Researcher: The target is the bacterial RNA polymerase subunit sigma-70: MSKPRPLQLVKPAPLSDAPDPGSGAARSLLVKAAQRGDVRAFAELVDAYYARCLRFAMHMLANRGDAEEAVQDTFVRVYRALPGYEERESFEPWLFRILANRCRSAGARERRRSEFVEFGEVPERVTGHRHDETFAWREEISRALLALPAEQREAFLMRHVEDLTYDDMAIATGAGISALKMRVKRACDALKIRLTEDRGARRD

The starting nanobody, numbered sequentially along its chain, is: QLQLVESGGGLVQAGGSMRLSCAASRNINDYVMGWHRQAPGKQRELVAKIGDARTSYADSVKGRFTISRDNTKNTVYLQMNSLKVEDTAVYYCAALEFFSLEIYWGQGTQVTVSS

Predicted structure:
């Protein structure tokens, strides 16, 4: 059970020595600085991962507001948990564990809401696609992903979209590698059918 | 980054035929390839797509248009027959990278069907 911690300002180190968040060693230094309460270091972690977290959440959930909320909640939880996190170059799978849990909870709420108000209404789609020239095709992708069981969708996104290794995914999900490989395979098979051969049936 | 370049557009009489080509800057084996179009004042719509084994078409073009791909040339084609004035649009080549879910677009080519 995590307890909220008040934001603490640690005496800042000079920012001119801040690591480049794009490398593994630089990331570890940034994580350690954020653990010490360096709010600039934490902001750099957020900037480095926000787009990937939002992409993952937007693929996991039907509603953009729910995806944005899940990502915001993720970083609040990361901030509160960082002082107790033991850095072993596993920050990314640790982050995705928290994110996946938030998306799973939000997805369960979406399903209950959708079942209750299915009458005549269509859930608001992840809105990044509506203002893009790719709107129709991205809508088809979103529907295909949402049709997968959540654990298969999660595994596909972690492995192929976010490029986590199976070892990282085991950390992020708590599942065994053999199960994760099977989830990814099932997701790939289902997505290939839905995205390459199934357009006409879905539109009817 | 994958780049797509369309060619083959232009002016054609109603009832005529035209073939569009889309050259990709790299291997397209792991891509779902497609053609979209946008008529004046209309939203962009999917016209045809082709995966590994099968094709799919919008109802408005079934039987008249044929999508095909030549992976050895990294090229996708749209054969358009029995053209109608309502087929007038900018046609865009698109590629969905299956594993990343990223979509890449060409710049578009104008097709104008005169009566």
């Amino acid at each position: 059970m995590s307890k909220p911690r008040p934001l603490q300002l640690v005496k800042p180190a000079p920012l001119s020595d801040a690591p480049d968040p794009g490398s593994g060693a630089a990331r570890s230094l940034l994580v350690k600085a954020a653990q010490r309460g360096d709010v600039r270091a934490f902001a750099e972690l957020v900037d480095a991962y926000y787009a990937r977290c939002l992409r993952f959440a937007m693929h996991m959930l039907a509603n953009r507001g729910d995806a944005e909320e899940a990502v915001q909640d993720t970083f609040v939880r990361v901030y509160r948990a960082l002082p107790g996190y033991e850095e072993r170059e596993s920050f990314e799978p640790w982050l995705f564990r928290i994110l996946a849990n938030r998306c799973r909870s939000a997805g369960a709420r979406e399903r209950r809401r959708s079942e209750f108000v299915e009458f005549g209404e269509v859930p608001e789609r992840v809105t990044g696609h509506r203002h893009d020239e790719t709107f129709a095709w991205r809508e088809e992708i979103s529907r295909a992903l949402l049709a997968l069981p959540a654990e298969q969708r999660e595994a596909f996104l972690m492995r192929h979209v976010e490029d986590l290794t199976y070892d990282d995914m085991a950390i992020a999900t708590g599942a065994g590698i053999s199960a994760l490989k099977m989830r990814v395979k099932r997701a790939c098979d289902a997505l290939k059918i839905r995205l390459t051969e199934d357009r006409g049936a879905r539109r009817d | 980054q994958l780049q797509l370049v369309e060619s083959g557009g232009g002016l054609v009489q109603a009832g005529g035929s035209m073939r569009l080509s889309c050259a990709a800057s790299r291997n397209i084996n792991d891509y779902v390839m497609g053609w979209h179009r946008q008529a004046p004042g209309k939203q962009r719509e999917l016209v045809a797509k082709i995966g590994d084994a099968r094709t799919s078409y919008a109802d408005s073009v079934k039987g008249r248009f044929t999508i095909s791909r030549d992976n050895t040339k990294n090229t996708v084609y749209l054969q358009m027959n029995s053209l109608k004035v309502e087929d007038t649009a900018v046609y865009y080549c698109a590629a969905l990278e299956f594993f990343s879910l990223e979509i890449y677009w060409g710049q578009g080519t104008q097709v104008t069907v005169s009566s």

Modeller: All structures and outcomes here are computed predictions, untested by experiment.

Researcher: Binder S56 has no steady target contact, and S100 grazes target H160 and V161. Is S56→D/S100→A predicted to enhance binding?

Modeller: No, it reduces predicted binding, so the start remains the running best. No reliable pose emerges, leaving no contacts to show which substitution is responsible.

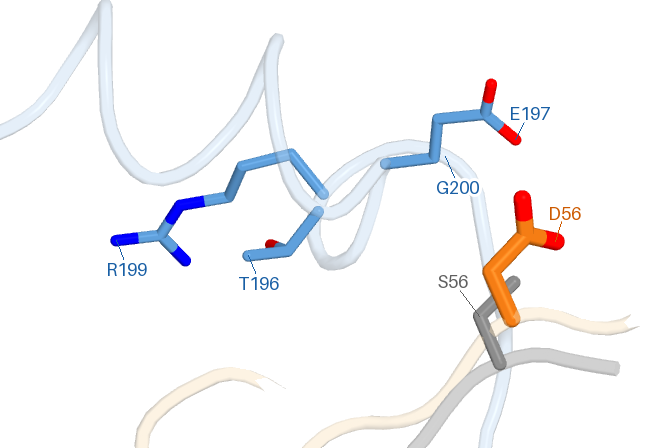
S56→D near target T196, E197 and R199, with the old side chain gray, the new one orange and target residues blue. Dashes in these pictures mark polar contacts in a single prediction; some don't hold up in repeat predictions, and the text doesn't count them.

Researcher: Binder R54 brushes target T196 and E197, while F99, in CDR3, rests on target H160. Is R54→E/F99→Y likely to strengthen binding?

Modeller: Yes, likely, and this becomes the running best. The pose shifts, E54 brushes only T196, and Y99 reaches target C188 as well as H160. Tyrosine may extend the aromatic packing, but neither substitution can take sole credit.

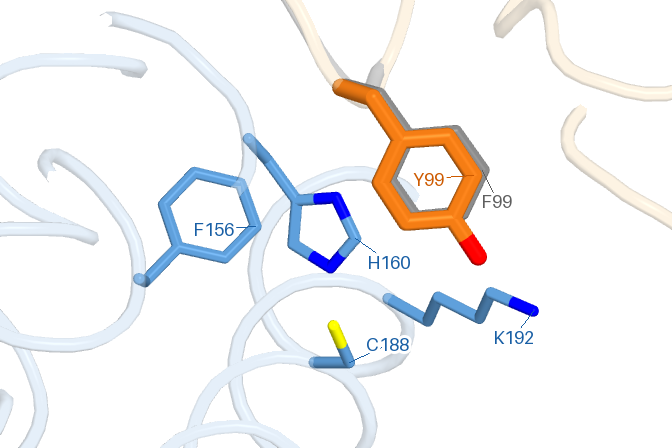
F99→Y with target F156, H160, C188 and K192.

Researcher: Binder L96, in CDR3, lies against target W137, I141 and L195. Classify L96→I as affinity-enhancing, affinity-reducing or neutral.

Modeller: Affinity-enhancing in the prediction, so it carries forward. I96 keeps W137 and I141 but leaves L195, and binder L46 now meets W137. Isoleucine branches nearer the backbone, which may fit this hydrophobic helix face better.

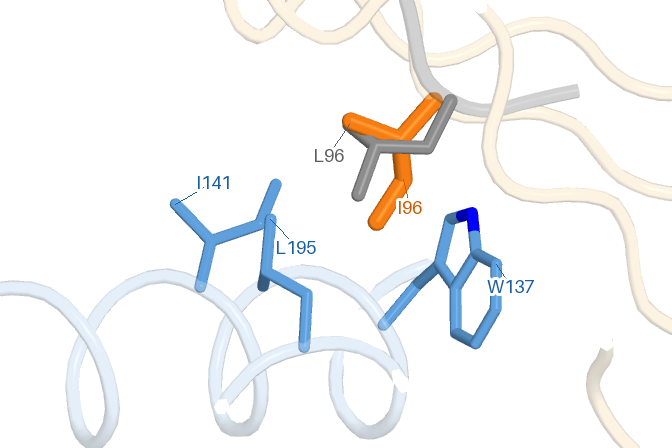
L96→I with target W137, I141 and L195.

Researcher: Binder T55 skims target T196, and F98 nestles among target F156, C188, L191, K192 and L195. Assess whether T55→I/F98→R damages binding.

Modeller: It doesn't; predicted binding is about the same, and the running best stands. The pose is different, though. I55 has no steady contact, while R98 lies against target R111 despite their like charges, hydrogen-bonds to S114 and forms a salt bridge with E115. The tie is therefore no evidence that arginine suits the original, largely hydrophobic pocket.

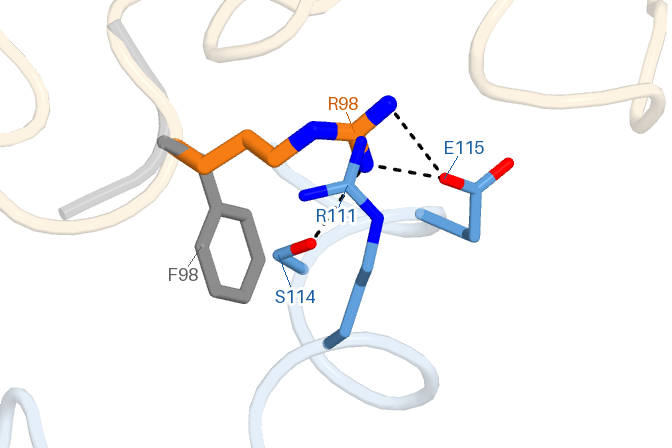
F98→R with target R111, S114 and E115, the old binder overlaid on the new pose.

Researcher: Binder V32, in CDR1, sits against target L195 and T196, and Y57 lightly touches target D198. Suppose V32→W/Y57→K were present. Would this be a poorer binder?

Modeller: Yes, a far poorer one by prediction, with no dependable pose, and it is dropped. Tryptophan may be too bulky for valine's space, though losing the ring at 57 could also matter.

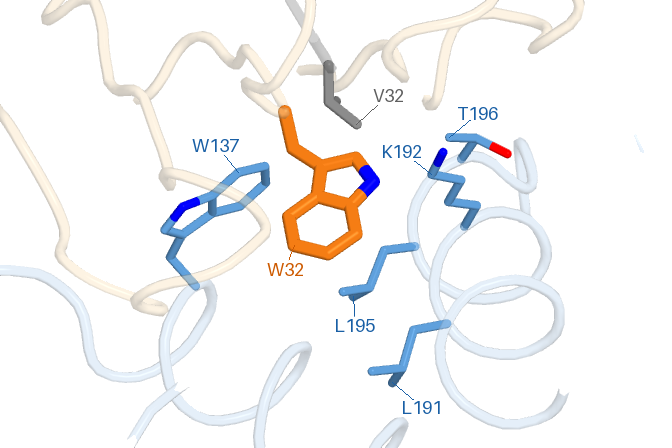
V32→W with target W137, L191, L195 and T196.

Researcher: Binder V32 still meets target L195 and T196, and nearby G34 grazes target W137. Does V32→Q/G34→V enhance binding?

Modeller: No, it sharply reduces predicted binding and is set aside. The binder cannot be placed with confidence. Glutamine may bring a polar group into hydrophobic packing, or valine may crowd W137 where glycine leaves room.

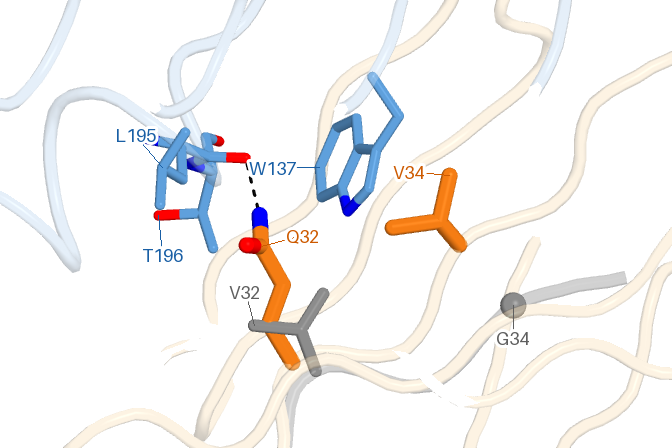
V32→Q/G34→V with target W137, L195 and T196.

Researcher: In the running best, binder S56, in CDR2, lies against target loop residues E197 and D198. Is S56→N likely to strengthen binding?

Modeller: No, it probably weakens it greatly, so serine stays. N56 keeps only D198. Binder K62 loses its salt bridge to D198, and binder L46 and K49 lose packing on target W137 and L195, respectively. New contacts, including a salt bridge from binder D52 to target K192, don't compensate. The larger side chain may disturb how CDR2 sits against the loop.

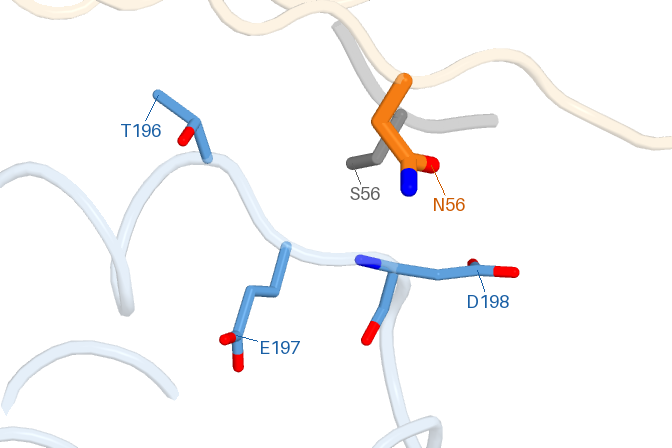
S56→N with target T196, E197 and D198.

Researcher: Binder E102, in CDR3, only just reaches target R55. How would you classify E102→Q: enhancing, reducing or neutral?

Modeller: Affinity-reducing, as modelled, and it isn't kept. Q102 has no stable target contact. Glutamine is about the same size but uncharged, which suggests that attraction to R55 matters even without close packing.

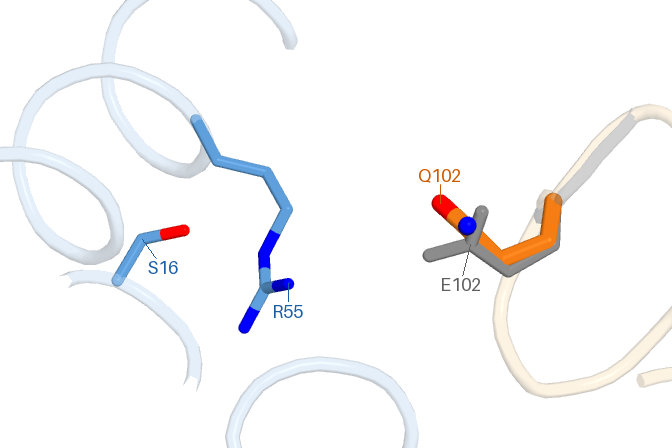
E102→Q with target S16 and R55.

Researcher: Assess whether E102→N, replacing that same binder glutamate near target R55, damages binding.

Modeller: It does; predicted binding suffers, and glutamate stays. N102 also finds no steady partner. Both neutral amides fall short, consistent with a preference for negative charge here.

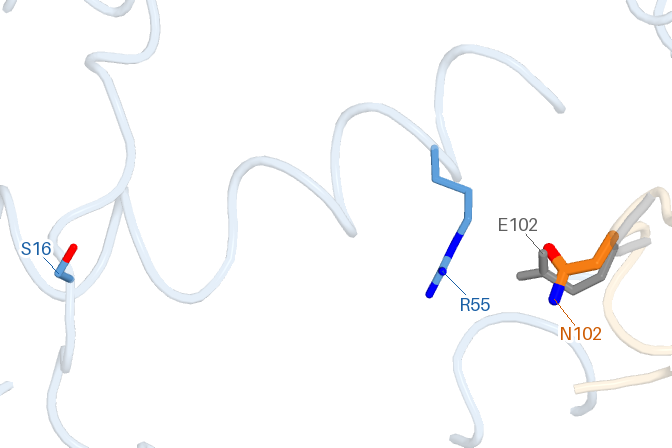
E102→N with target S16 and R55.

Researcher: Return to binder S56, against target E197 and D198. Suppose S56→D were present alone. Would this be a poorer binder?

Modeller: Yes, a poorer one is predicted, so the running best holds. D56 touches D198, bringing like charges together, and binder K62 loses its salt bridge to that residue. Repulsion plausibly contributes, but neutral asparagine does even worse, so size probably matters too.

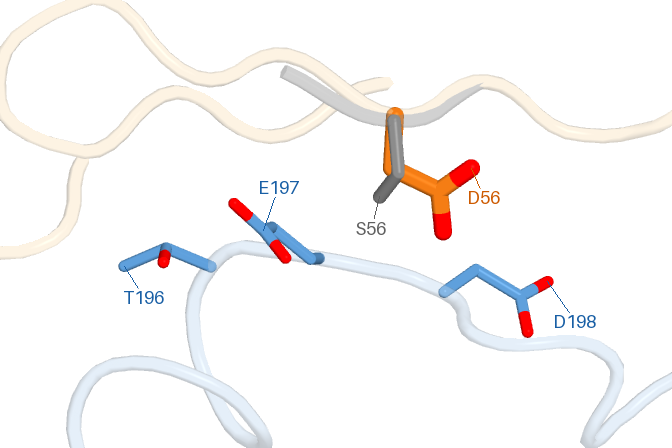
S56→D with target T196, E197 and D198.

Researcher: Binder E54 skims target T196, while S56 rests on target E197 and D198. Does E54→R/S56→G enhance binding?

Modeller: Yes, it enhances predicted binding, and both substitutions carry forward. The restored R54 lies against target I193, G56 makes a backbone-to-backbone hydrogen bond with T196, and binder Y57 gains a backbone hydrogen bond to D198. Glycine may let the chains approach more closely, and arginine may suit the acidic surroundings, but their effects aren't separated.

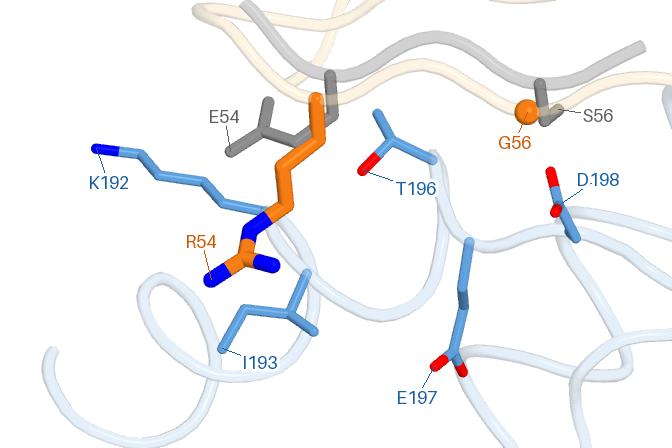
E54→R/S56→G with target I193, T196, E197 and D198.

Researcher: Binder M33, in CDR1, brushes target W137, and G56 has that backbone bond to target T196. Is M33→L/G56→R likely to strengthen binding?

Modeller: No, it probably weakens it severely, and neither is kept. The pose shifts, L33 has no steady contact, and R56 leans on target T196 and E197 without the backbone bond. Despite gains elsewhere, binder V32 loses T196, and binder L46 loses target W137 and E140. This fits a need for a small residue at 56, though M33→L may share the blame.

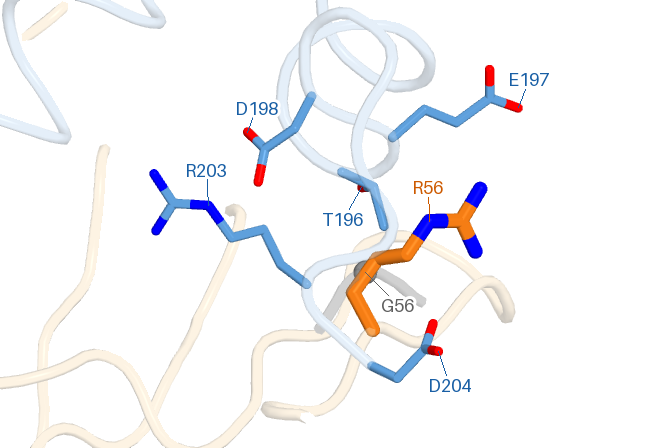
G56→R with target T196, E197, D198, R203 and D204.

Researcher: Binder F98 occupies the pocket of target F156, C188, L191, K192 and L195, while S100 grazes target H160 and V161. Classify the effect of F98→W/S100→G on affinity.

Modeller: Strongly affinity-reducing in the prediction, so the design is dropped. Without a trustworthy pose, the cause is uncertain. Tryptophan could overfill the pocket, or glycine could make CDR3 too flexible.

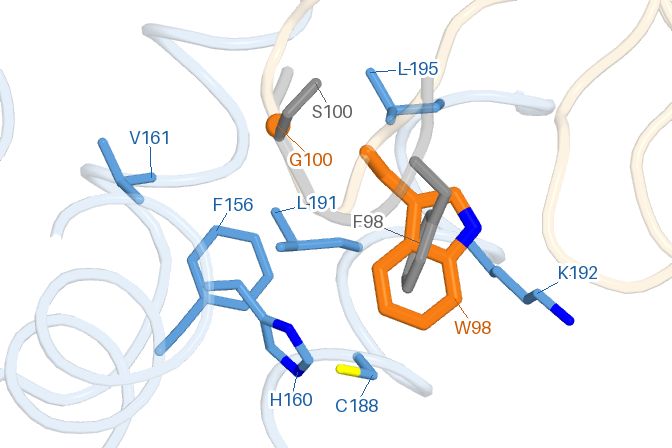
F98→W/S100→G with target F156, H160, V161, C188, L191 and L195.

Researcher: Binder I50, in CDR2, makes only glancing contact with target T196. Assess whether I50→H damages binding.

Modeller: It does; computed binding suffers, and isoleucine stays. H50 has no steady target contact, the pose shifts, and binder L46 loses target E140. So slight an original contact explains little; isoleucine may instead support the shape of CDR2.

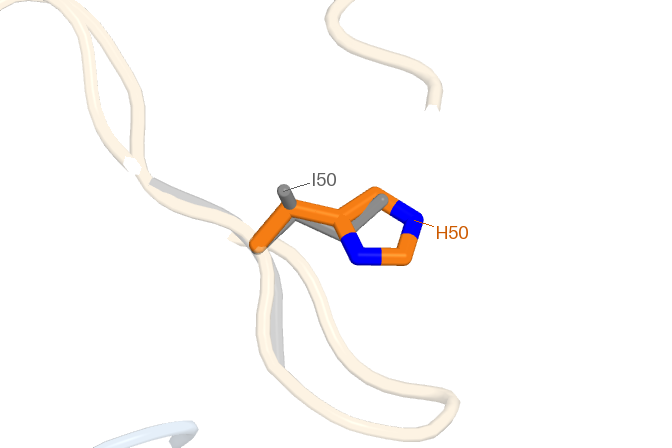
I50→H with the old binder overlaid on the new pose and no target residue near enough to draw.

Researcher: Binder Y99 rests on target H160 and C188, and L101 tucks among target H59, I141, L145, F156 and V161. Suppose Y99→L/L101→F were present. Would binding be poorer?

Modeller: Yes, it is expected to be far poorer, and the running best is unchanged. No convincing pose forms. Position 99 may need its ring, or phenylalanine may be too large at 101; the pair cannot tell us which.

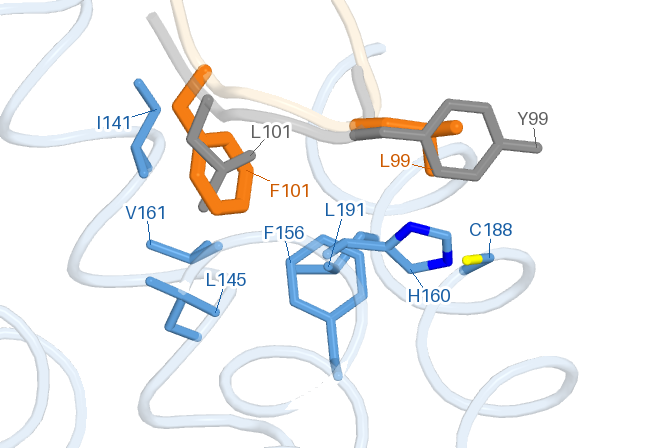
Y99→L/L101→F with target I141, L145, F156, H160, V161 and C188.

Researcher: Binder G51, in CDR2, just brushes target T196. Does G51→L enhance binding?

Modeller: Yes, it enhances modelled binding and becomes the running best. L51 lies against target K192, binder R54 adds packing on T196, and binder Y57 gains a backbone-to-backbone hydrogen bond with target R199. Binder V32 and L101 give up target T196 and L145, respectively. Leucine probably covers the hydrocarbon stretch of the lysine side chain, which glycine cannot do.

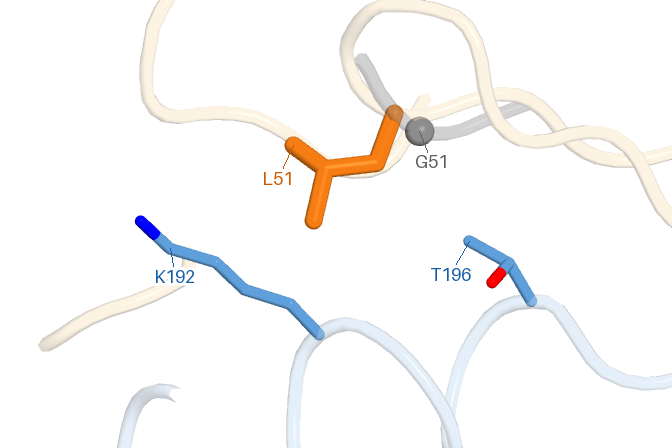
G51→L with target K192 and T196.

Researcher: Which design is best overall?

Modeller: The one carrying G51→L/S56→G/L96→I/F99→Y, with position 54 back at arginine. It ranks far above the start and has a confidently predicted interface. Its sequence is: QLQLVESGGGLVQAGGSMRLSCAASRNINDYVMGWHRQAPGKQRELVAKILDARTGYADSVKGRFTISRDNTKNTVYLQMNSLKVEDTAVYYCAAIEFYSLEIYWGQGTQVTVSS

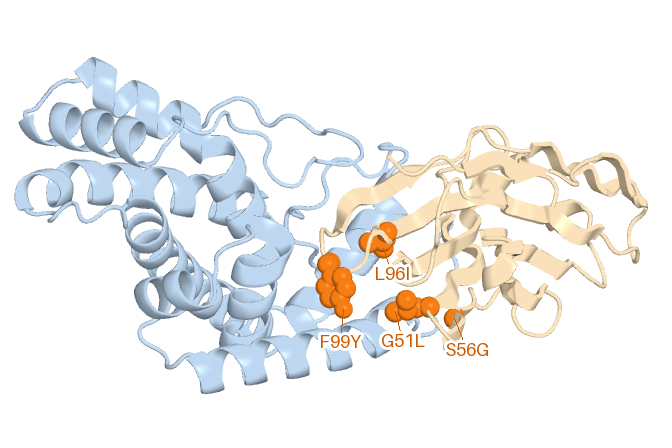
The final complex, with the target pale blue, the binder pale orange and side chains that differ from the start as orange spheres.

Researcher: What does this target want from a binder?

Modeller: The predictions favor closely fitted hydrophobic side chains on its helices. Binder V32, L46, I96, I103 and W105 surround target W137, with isoleucine preferred to leucine at 96. Binder F98 sits by target L191 and L195, aromatic Y99 by H160 and C188, and aliphatic L101 by I141, F156 and V161.

From target K192 to R199, they favor a close approach by CDR2, with leucine at binder 51, glycine at 56 and backbone hydrogen bonds from 56 and 57. They also favor complementary charges: binder R44, K49 and K62 pair with target E133, E140 and D198, respectively, and binder 102 does best as glutamate.

They argue against larger or acidic residues at binder 56, neutral amides at 102 and histidine at 50. Extra bulk at 32, 34, 98 or 101 also looks risky, although that evidence comes only from paired substitutions.